The target is isoform 2 of Nicolin-1, from Gnathostomata.

Target sequence: MSRVLVPCHVKGSVALQVGDVRTSQGRPGVLVIDVTFPSVAPFELQEITFKNYYTAFLSIRVRQYTSAHTPAKWVTCLRDYCLMPDPHSEEGAQEYVSLFKHQMLCDMARISELRLILRQPSPLWLSFTVEELQIYQQGPKSPSVTFPKWLSHPVPCEQPALLREVSPHPR

Starting minibinder: GDLKIVILKIEKYIATDKNGKEYLLHLIKVAIPDDNDSMLALQFPNEDGGYAGFISDKEYEYIKKNFKLRKL

Predicted complex (target, then binder):
Amino acid sequence: MSRVLVPCHVKGSVALQVGDVRTSQGRPGVLVIDVTFPSVAPFELQEITFKNYYTAFLSIRVRQYTSAHTPAKWVTCLRDYCLMPDPHSEEGAQEYVSLFKHQMLCDMARISELRLILRQPSPLWLSFTVEELQIYQQGPKSPSVTFPKWLSHPVPCEQPALLREVSPHPR
Amino acid sequence: GDLKIVILKIEKYIATDKNGKEYLLHLIKVAIPDDNDSMLALQFPNEDGGYAGFISDKEYEYIKKNFKLRKL
């Protein structure tokens, strides 16, 4: 096995709200889970695994240690990754998911914090989250192969399925 | 825990559906403090029980296709 578990602290989820909560009856629809690595030297993230629980889309932001200049800002490394192809259907709702470094939009070296942004636009589900979150770095080194970028972009939500679903449904 | 969002921009529209019904619509661009990226939220402030939720760019394109938007 060429992966090594990175000990982490997963904070409780926090709902994001827009504007005055008393004037909105919309669901929060977005939860944020921050992950810290309090006893870990800077590492390069290789893989993230979790069990989905009714999250439809996942975005991930990272903070990275810098070379002693200013505190790092959050940078998006994954944007609206599709976990449930149809948010109103249970497909994908309770699956185990692996996300790899080569799927990320930025360099994943020297990680200090992760921010998972979970979104569920469907009102059908009482709650949503991710469970059993684990973070891995690369294990003992052997010659490794970097996958081409075109292999790292399977098309779960790049299809216009959401747009097509909403357009033809009323008929 | 509390994460306080920062409102970057609010755009206000009259959205007209295909039946001619008009809605007041707020398109709200927000950020979490110290975050390099933003998020988009949609609100129908005059609807009883009005929707206020975060949307993707693709969902916003759907709104533009299915509603006639007139900016206020």
């Amino acid at each position: 096995m060429s992966r090594v578990l990175v000990p982490c602290h997963v904070k409780g989820s926090v709902a994001l709200q827009v504007g005055d909560v008393r004037t909105s009856q919309g669901r929060p629809g977005v939860l944020v889970i921050d992950v810290t690595f309090p006893s870990v030297a800077p590492f390069e993230l290789q893989e993230i695994t979790f069990k989905n629980y009714y999250t439809a889309f996942l975005s991930i932001r990272v903070r990275q240690y810098t070379s002693a200049h200013t505190p790092a800002k959050w940078v998006t490394c994954l944007r609206d990754y599709c976990l449930m192809p149809d948010p109103h259907s249970e497909e994908g709702a309770q699956e185990y998911v692996s996300l790899f470094k080569h799927q990320m939009l930025c360099d994943m070296a020297r990680i200090s914090e992760l921010r998972l942004i979970l979104r569920q636009p469907s009102p059908l589900w009482l709650s949503f989250t991710v469970e059993e979150l684990q973070i891995y770095q690369q294990g003992p080194k052997s010659p490794s192969v970097t996958f081409p970028k075109w292999l790292s972009h399977p098309v779960p939500c790049e299809q216009p399925a959401l747009l097509r679903e909403v357009s033809p449904h009323p008929r | 825990g509390d994460l306080k969002i920062v409102i970057l921009k609010i755009e206000k529209y009259i959205a007209t559906d295909k039946n001619g019904k008009e809605y007041l619509l707020h398109l709200i661009k927000v950020a979490i403090p110290d975050d390099n990226d933003s998020m988009l939220a949609l609100q129908f402030p005059n609807e009883d029980g009005g929707y206020a939720g975060f949307i993707s760019d693709k969902e916003y394109e759907y709104i533009k296709k299915n509603f006639k938007l007139r900016k206020l």

All structures and changes in binding described here are computed predictions, with no measurement to confirm them.

With the starting design as the reference, what does the binder edit G53E do?

Prediction: Computed affinity increases. The loop glycine has no lasting target contact, whereas glutamate forms a salt bridge with target R27. This charge pairing probably helps, although the binder also shifts and its Y62 leaves target L163. G53E is carried forward.

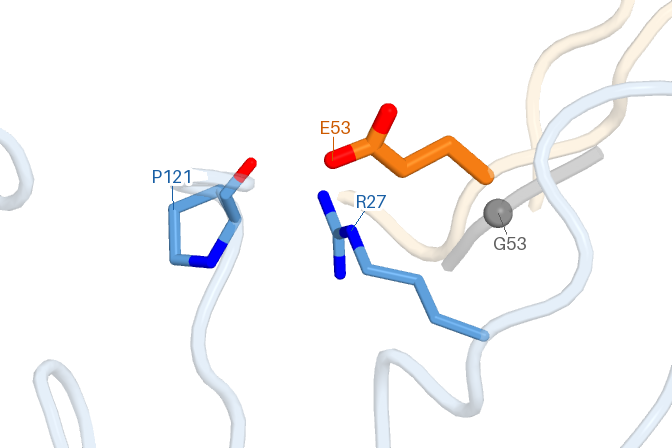
G53E near target R27 and P121, with the old side chain gray, the new one orange and target residues blue. The close-ups each come from a single predicted structure, whose polar contacts are dashed; the text goes by what most predictions agree on, which may be fewer bonds.

How does V6I, in the binder's first strand, compare with the reference?

Prediction: It ranks about the same. Neither side chain engages the target, and new packing elsewhere, including binder Y51 against target R171, brings no net benefit. The edit is set aside.

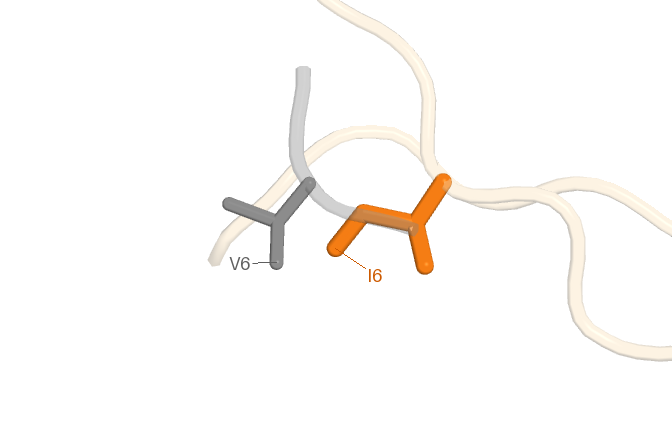
V6I, with no target residue close enough to draw.

What follows from M39W in the binder's third strand?

Prediction: Modelled binding is much weaker. Methionine rests against target L16, but with tryptophan the binder cannot be placed reliably. The bulky, rigid ring may not fit where the flexible chain does. M39 stays.

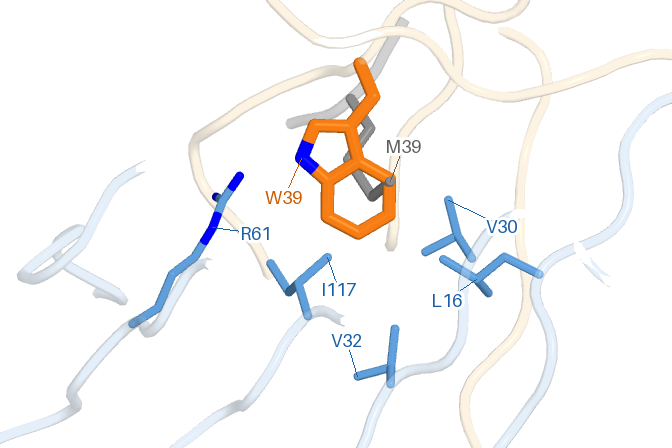
M39W with target L16, V30, V32, R61 and I117.

What happens when V6I is paired with the binder loop edit N46E?

Prediction: The design ranks higher. Neither position holds a target contact before or after, but a backbone hydrogen bond appears between binder G50 and target D20. Since V6I alone is neutral, N46E or the combination probably acts indirectly. Both edits join the reference.

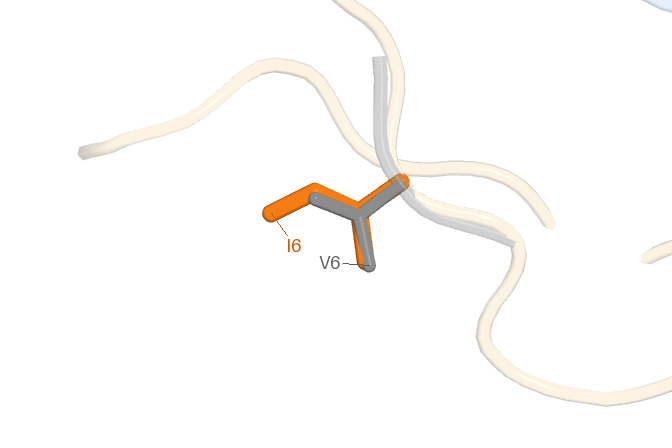
The V6I edit of this pair, with no target residue in drawing range.

In the binder's helix, what is the effect of E59M?

Prediction: Expected affinity is essentially unchanged. The salt bridge to target R119 gives way to packing against target E158, Q159 and P160, so one kind of contact may compensate for the other. The reference keeps E59.

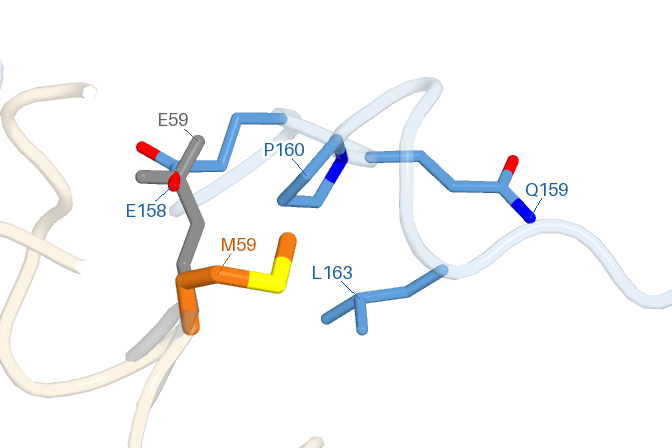
E59M near target E158, Q159, P160 and L163, with the old binder overlaid on the new pose.

Does the binder loop edit P33Y alter the ranking?

Prediction: The design ranks about level with the reference. Proline grazes target W74, while tyrosine finds no stable partner. Binder D34 loses its backbone hydrogen bond with W74 as binder D37 gains one to target R61, perhaps an even trade. P33 remains.

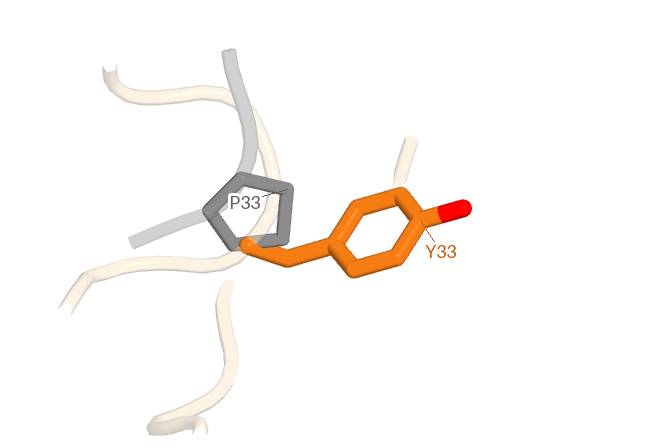
P33Y, with no target residue near enough to show.

Further along that loop, how does N36M fare?

Prediction: The calculation disfavors it. Asparagine lies against target K73 and shares a backbone hydrogen bond with target W74, whereas methionine only brushes W74. Asparagine may better support the loop shape that aligns the backbones, and it is retained.

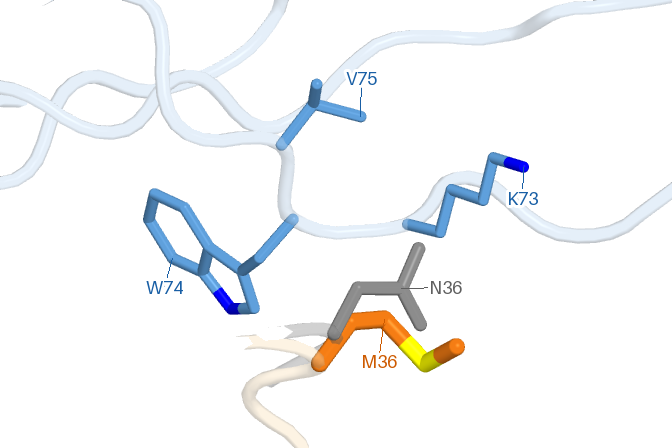
N36M beside target K73, W74 and V75.

What does S56Y, in a binder loop, do to binding?

Prediction: Computed affinity falls sharply. Serine lightly touches target D80 and R119, and tyrosine packs against both. Despite the added contact, a large ring may crowd these charged groups or screen them from water. S56 stays.

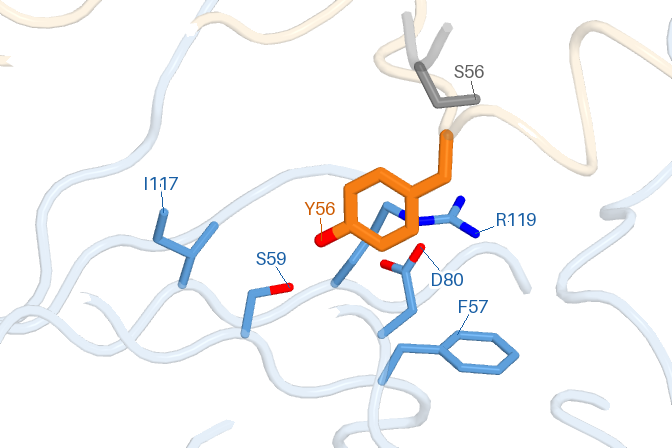
S56Y among target F57, S59, D80, I117 and R119.

Where does a design with the binder loop edit S38P rank?

Prediction: It ranks above the reference. Serine's faint contact with target R61 disappears, and proline makes no steady contact itself. However, neighboring binder D37 gains a salt bridge and a backbone hydrogen bond to R61, plus packing on target T76. Proline restricts the backbone and plausibly holds D37 in position. This design becomes the reference.

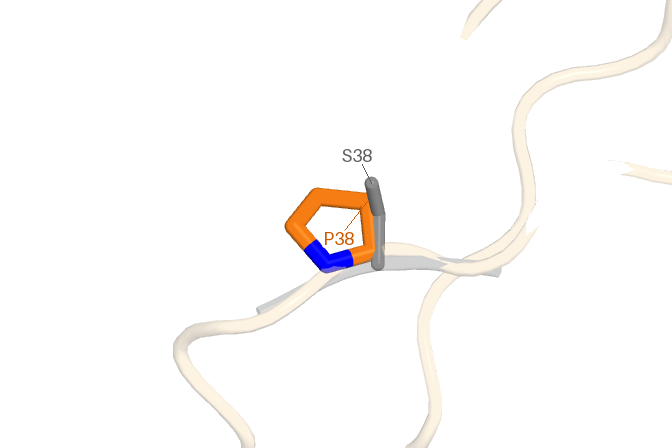
S38P, with the old binder overlaid on the new pose and no target residue close enough to draw.

Back in the binder's helix, what comes of E59D?

Prediction: Modelled binding is weaker. Aspartate preserves the salt bridge to target R119, but packing is lost between binder L3 and target R115 and between binder D37 and target T76. Since methionine is tolerated without the bridge, the cost may lie in forming it with a shorter side chain. E59 is kept.

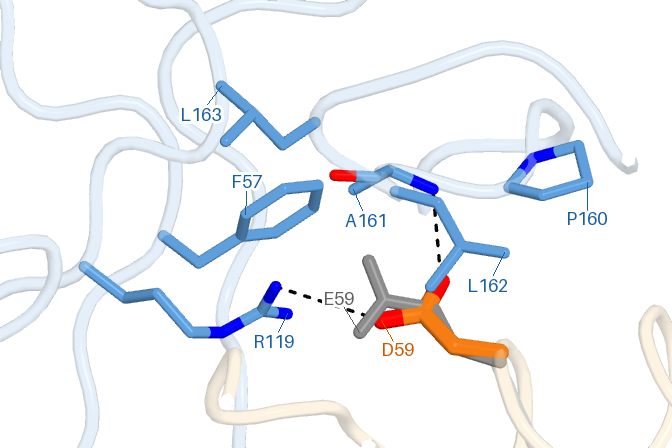
E59D with target F57, R119 and P160 through L163.

How does the calculation treat the binder loop edit Y51T?

Prediction: The computed effect is negative. Tyrosine skims target V18, D20, T23, R27 and P28, while threonine skims V21, R22 and S24. Binder D34 loses its backbone bond with target W74, and binder D37 its salt bridge with target R61. The ring may help orient the binder, and the reference retains it.

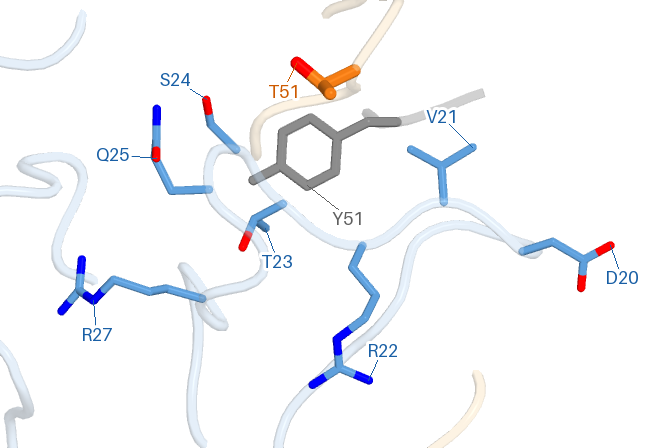
Y51T alongside target D20 through Q25 and R27.

What results from combining D35Q in a binder loop with Y62I in the helix?

Prediction: The design ranks far lower. Glutamine still lies against target R61 and W74, but a hydrogen bond replaces aspartate's salt bridge to R61. Position 62 has no lasting contact in either form. The binder shifts, and its D34 loses its links to target R63 and W74. Removing the charge is a plausible cause, but neither edit is tested alone. Both are dropped.

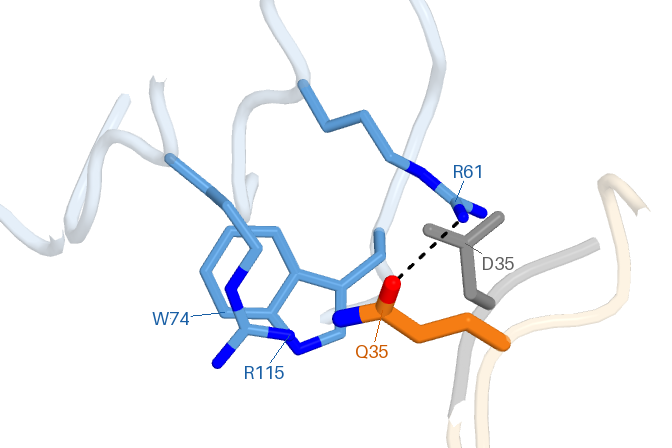
D35Q with target R61, W74 and R115.

How do I28L, in the binder's second strand, and the loop edit A52I perform together?

Prediction: Expected affinity decreases. Both original residues pack against target V18; afterward I52 does, but L28 does not. Binder D37 also loses its salt bridge to target R61. Shape may matter as well as hydrophobicity around V18, though the edits' effects cannot be separated. Neither is kept.

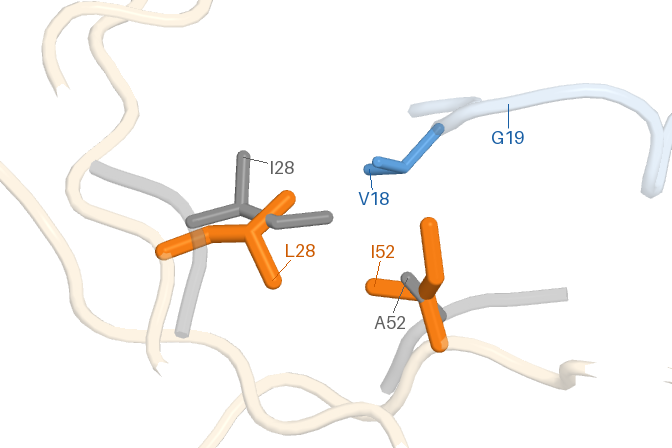
I28L and A52I near target V18 and G19.

Also in the binder's second strand, what does Y23Q change?

Prediction: Modelled binding stays about the same. Neither residue makes a persistent target contact, which fits that tolerance, although binder L3 slips off target L16. The reference is unchanged.

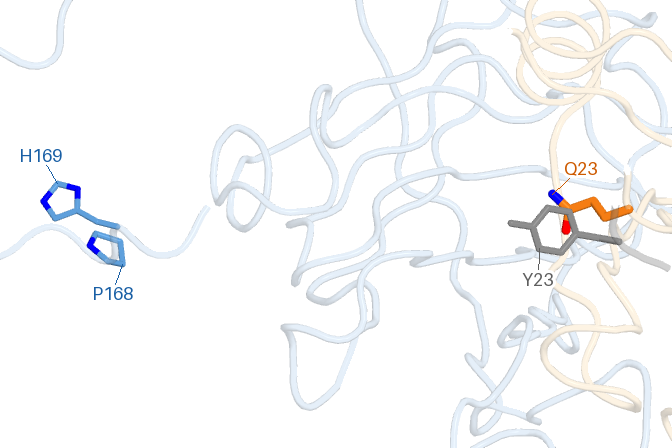
Y23Q with target P168 and H169.

What is the joint effect of the binder loop edits L3A and F44W?

Prediction: The calculation strongly disfavors the pair. Alanine gives up leucine's packing against target L16, V32 and R115. Tryptophan reaches target P168, whereas phenylalanine has no steady partner, and binder D34 loses its salt bridge to target R63. Lost hydrophobic packing could explain the drop, but F44W may contribute. Both are discarded.

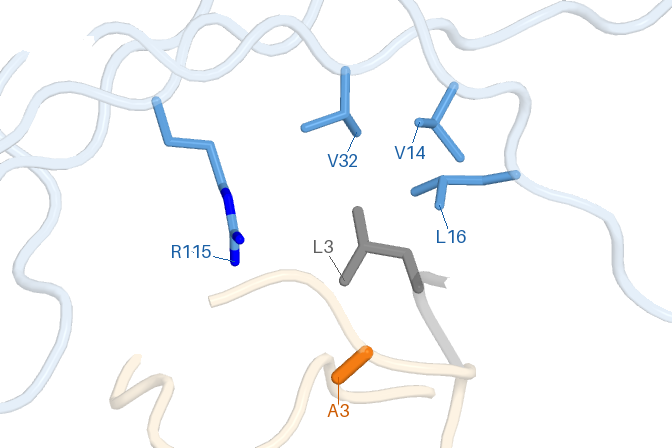
L3A with target V14, L16, V32 and R115.

How does a design with E47A and F67I, both in binder loops, compare?

Prediction: It ranks lower. Neither position engages the target before or after, and binder N36 regains packing on target K73, so the contacts leave this result unexplained. The reference stands.

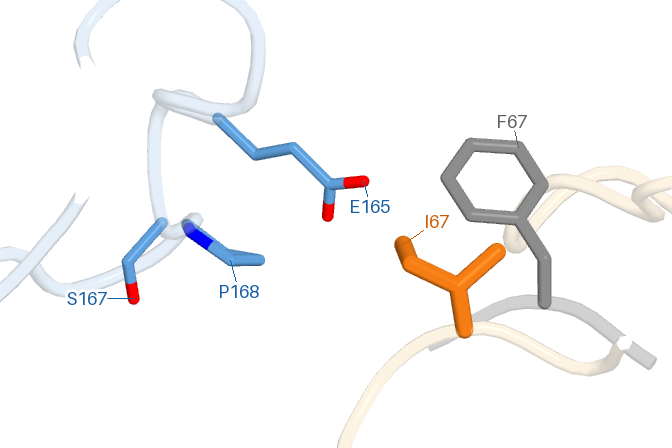
F67I near target E165, S167 and P168.

What happens with the binder loop edits P33N and A52S?

Prediction: Computed binding weakens. Asparagine loses proline's light touch on target W74, while serine, like alanine, sits against target V18. Despite some new contacts elsewhere, binder D34 loses its backbone bond with W74 and binder D37 its salt bridge with target R61. A looser loop or a polar hydroxyl beside valine could be responsible. Neither edit is adopted.

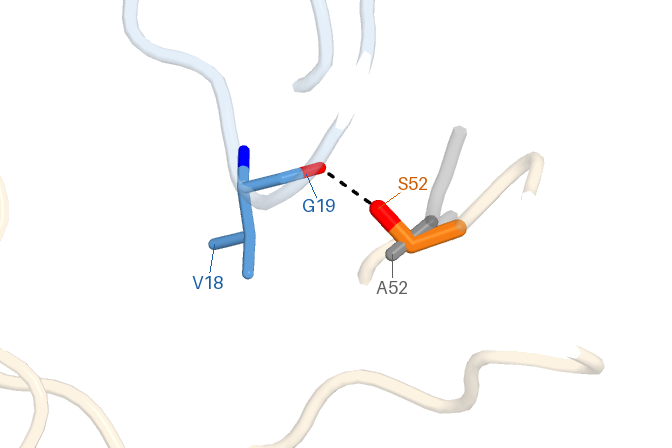
A52S beside target V18 and G19.

The best design overall carries V6I, S38P, N46E and G53E, and its predicted binding is much stronger than that of the start.

Final sequence: GDLKIIILKIEKYIATDKNGKEYLLHLIKVAIPDDNDPMLALQFPEEDGGYAEFISDKEYEYIKKNFKLRKL

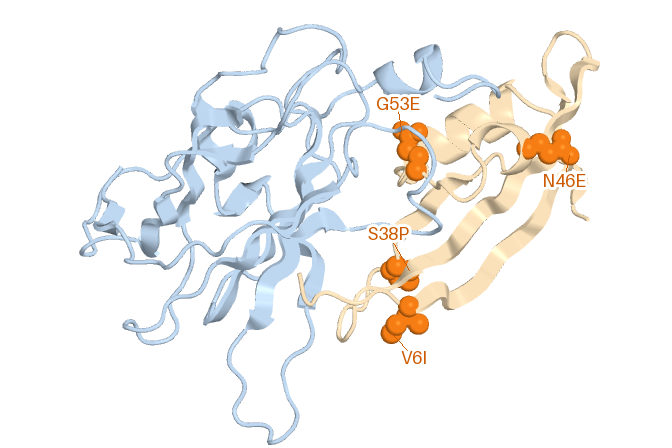
The final complex, with the target pale blue, the binder pale orange and side chains that differ from the start as orange spheres.

The predictions favor a binder that covers target L16, V18, V30 and V32 with well-fitted nonpolar side chains, here L3, I5, I28, V30, I32, A41, A52 and F54. They also favor acidic residues facing the target's arginines: binder D34 with R63, D35 with R61, and D37 with R61 and R79. Binder E53 is favored too, although its bridge to target R27 is not a steady feature of the final model. Backbone hydrogen bonds join binder D34 to target W74 and binder G50 to target D20, while proline at binder position 38 appears to organize the acidic loop.

On the binder, the predictions argue against large rings at 39 and 56, methionine at 36, threonine at 51 and aspartate at 59, where glutamate or methionine serves. Paired edits suggest, less certainly, preserving the leucine at 3, the charge at 35 and the fit of I28 and A52 around target V18.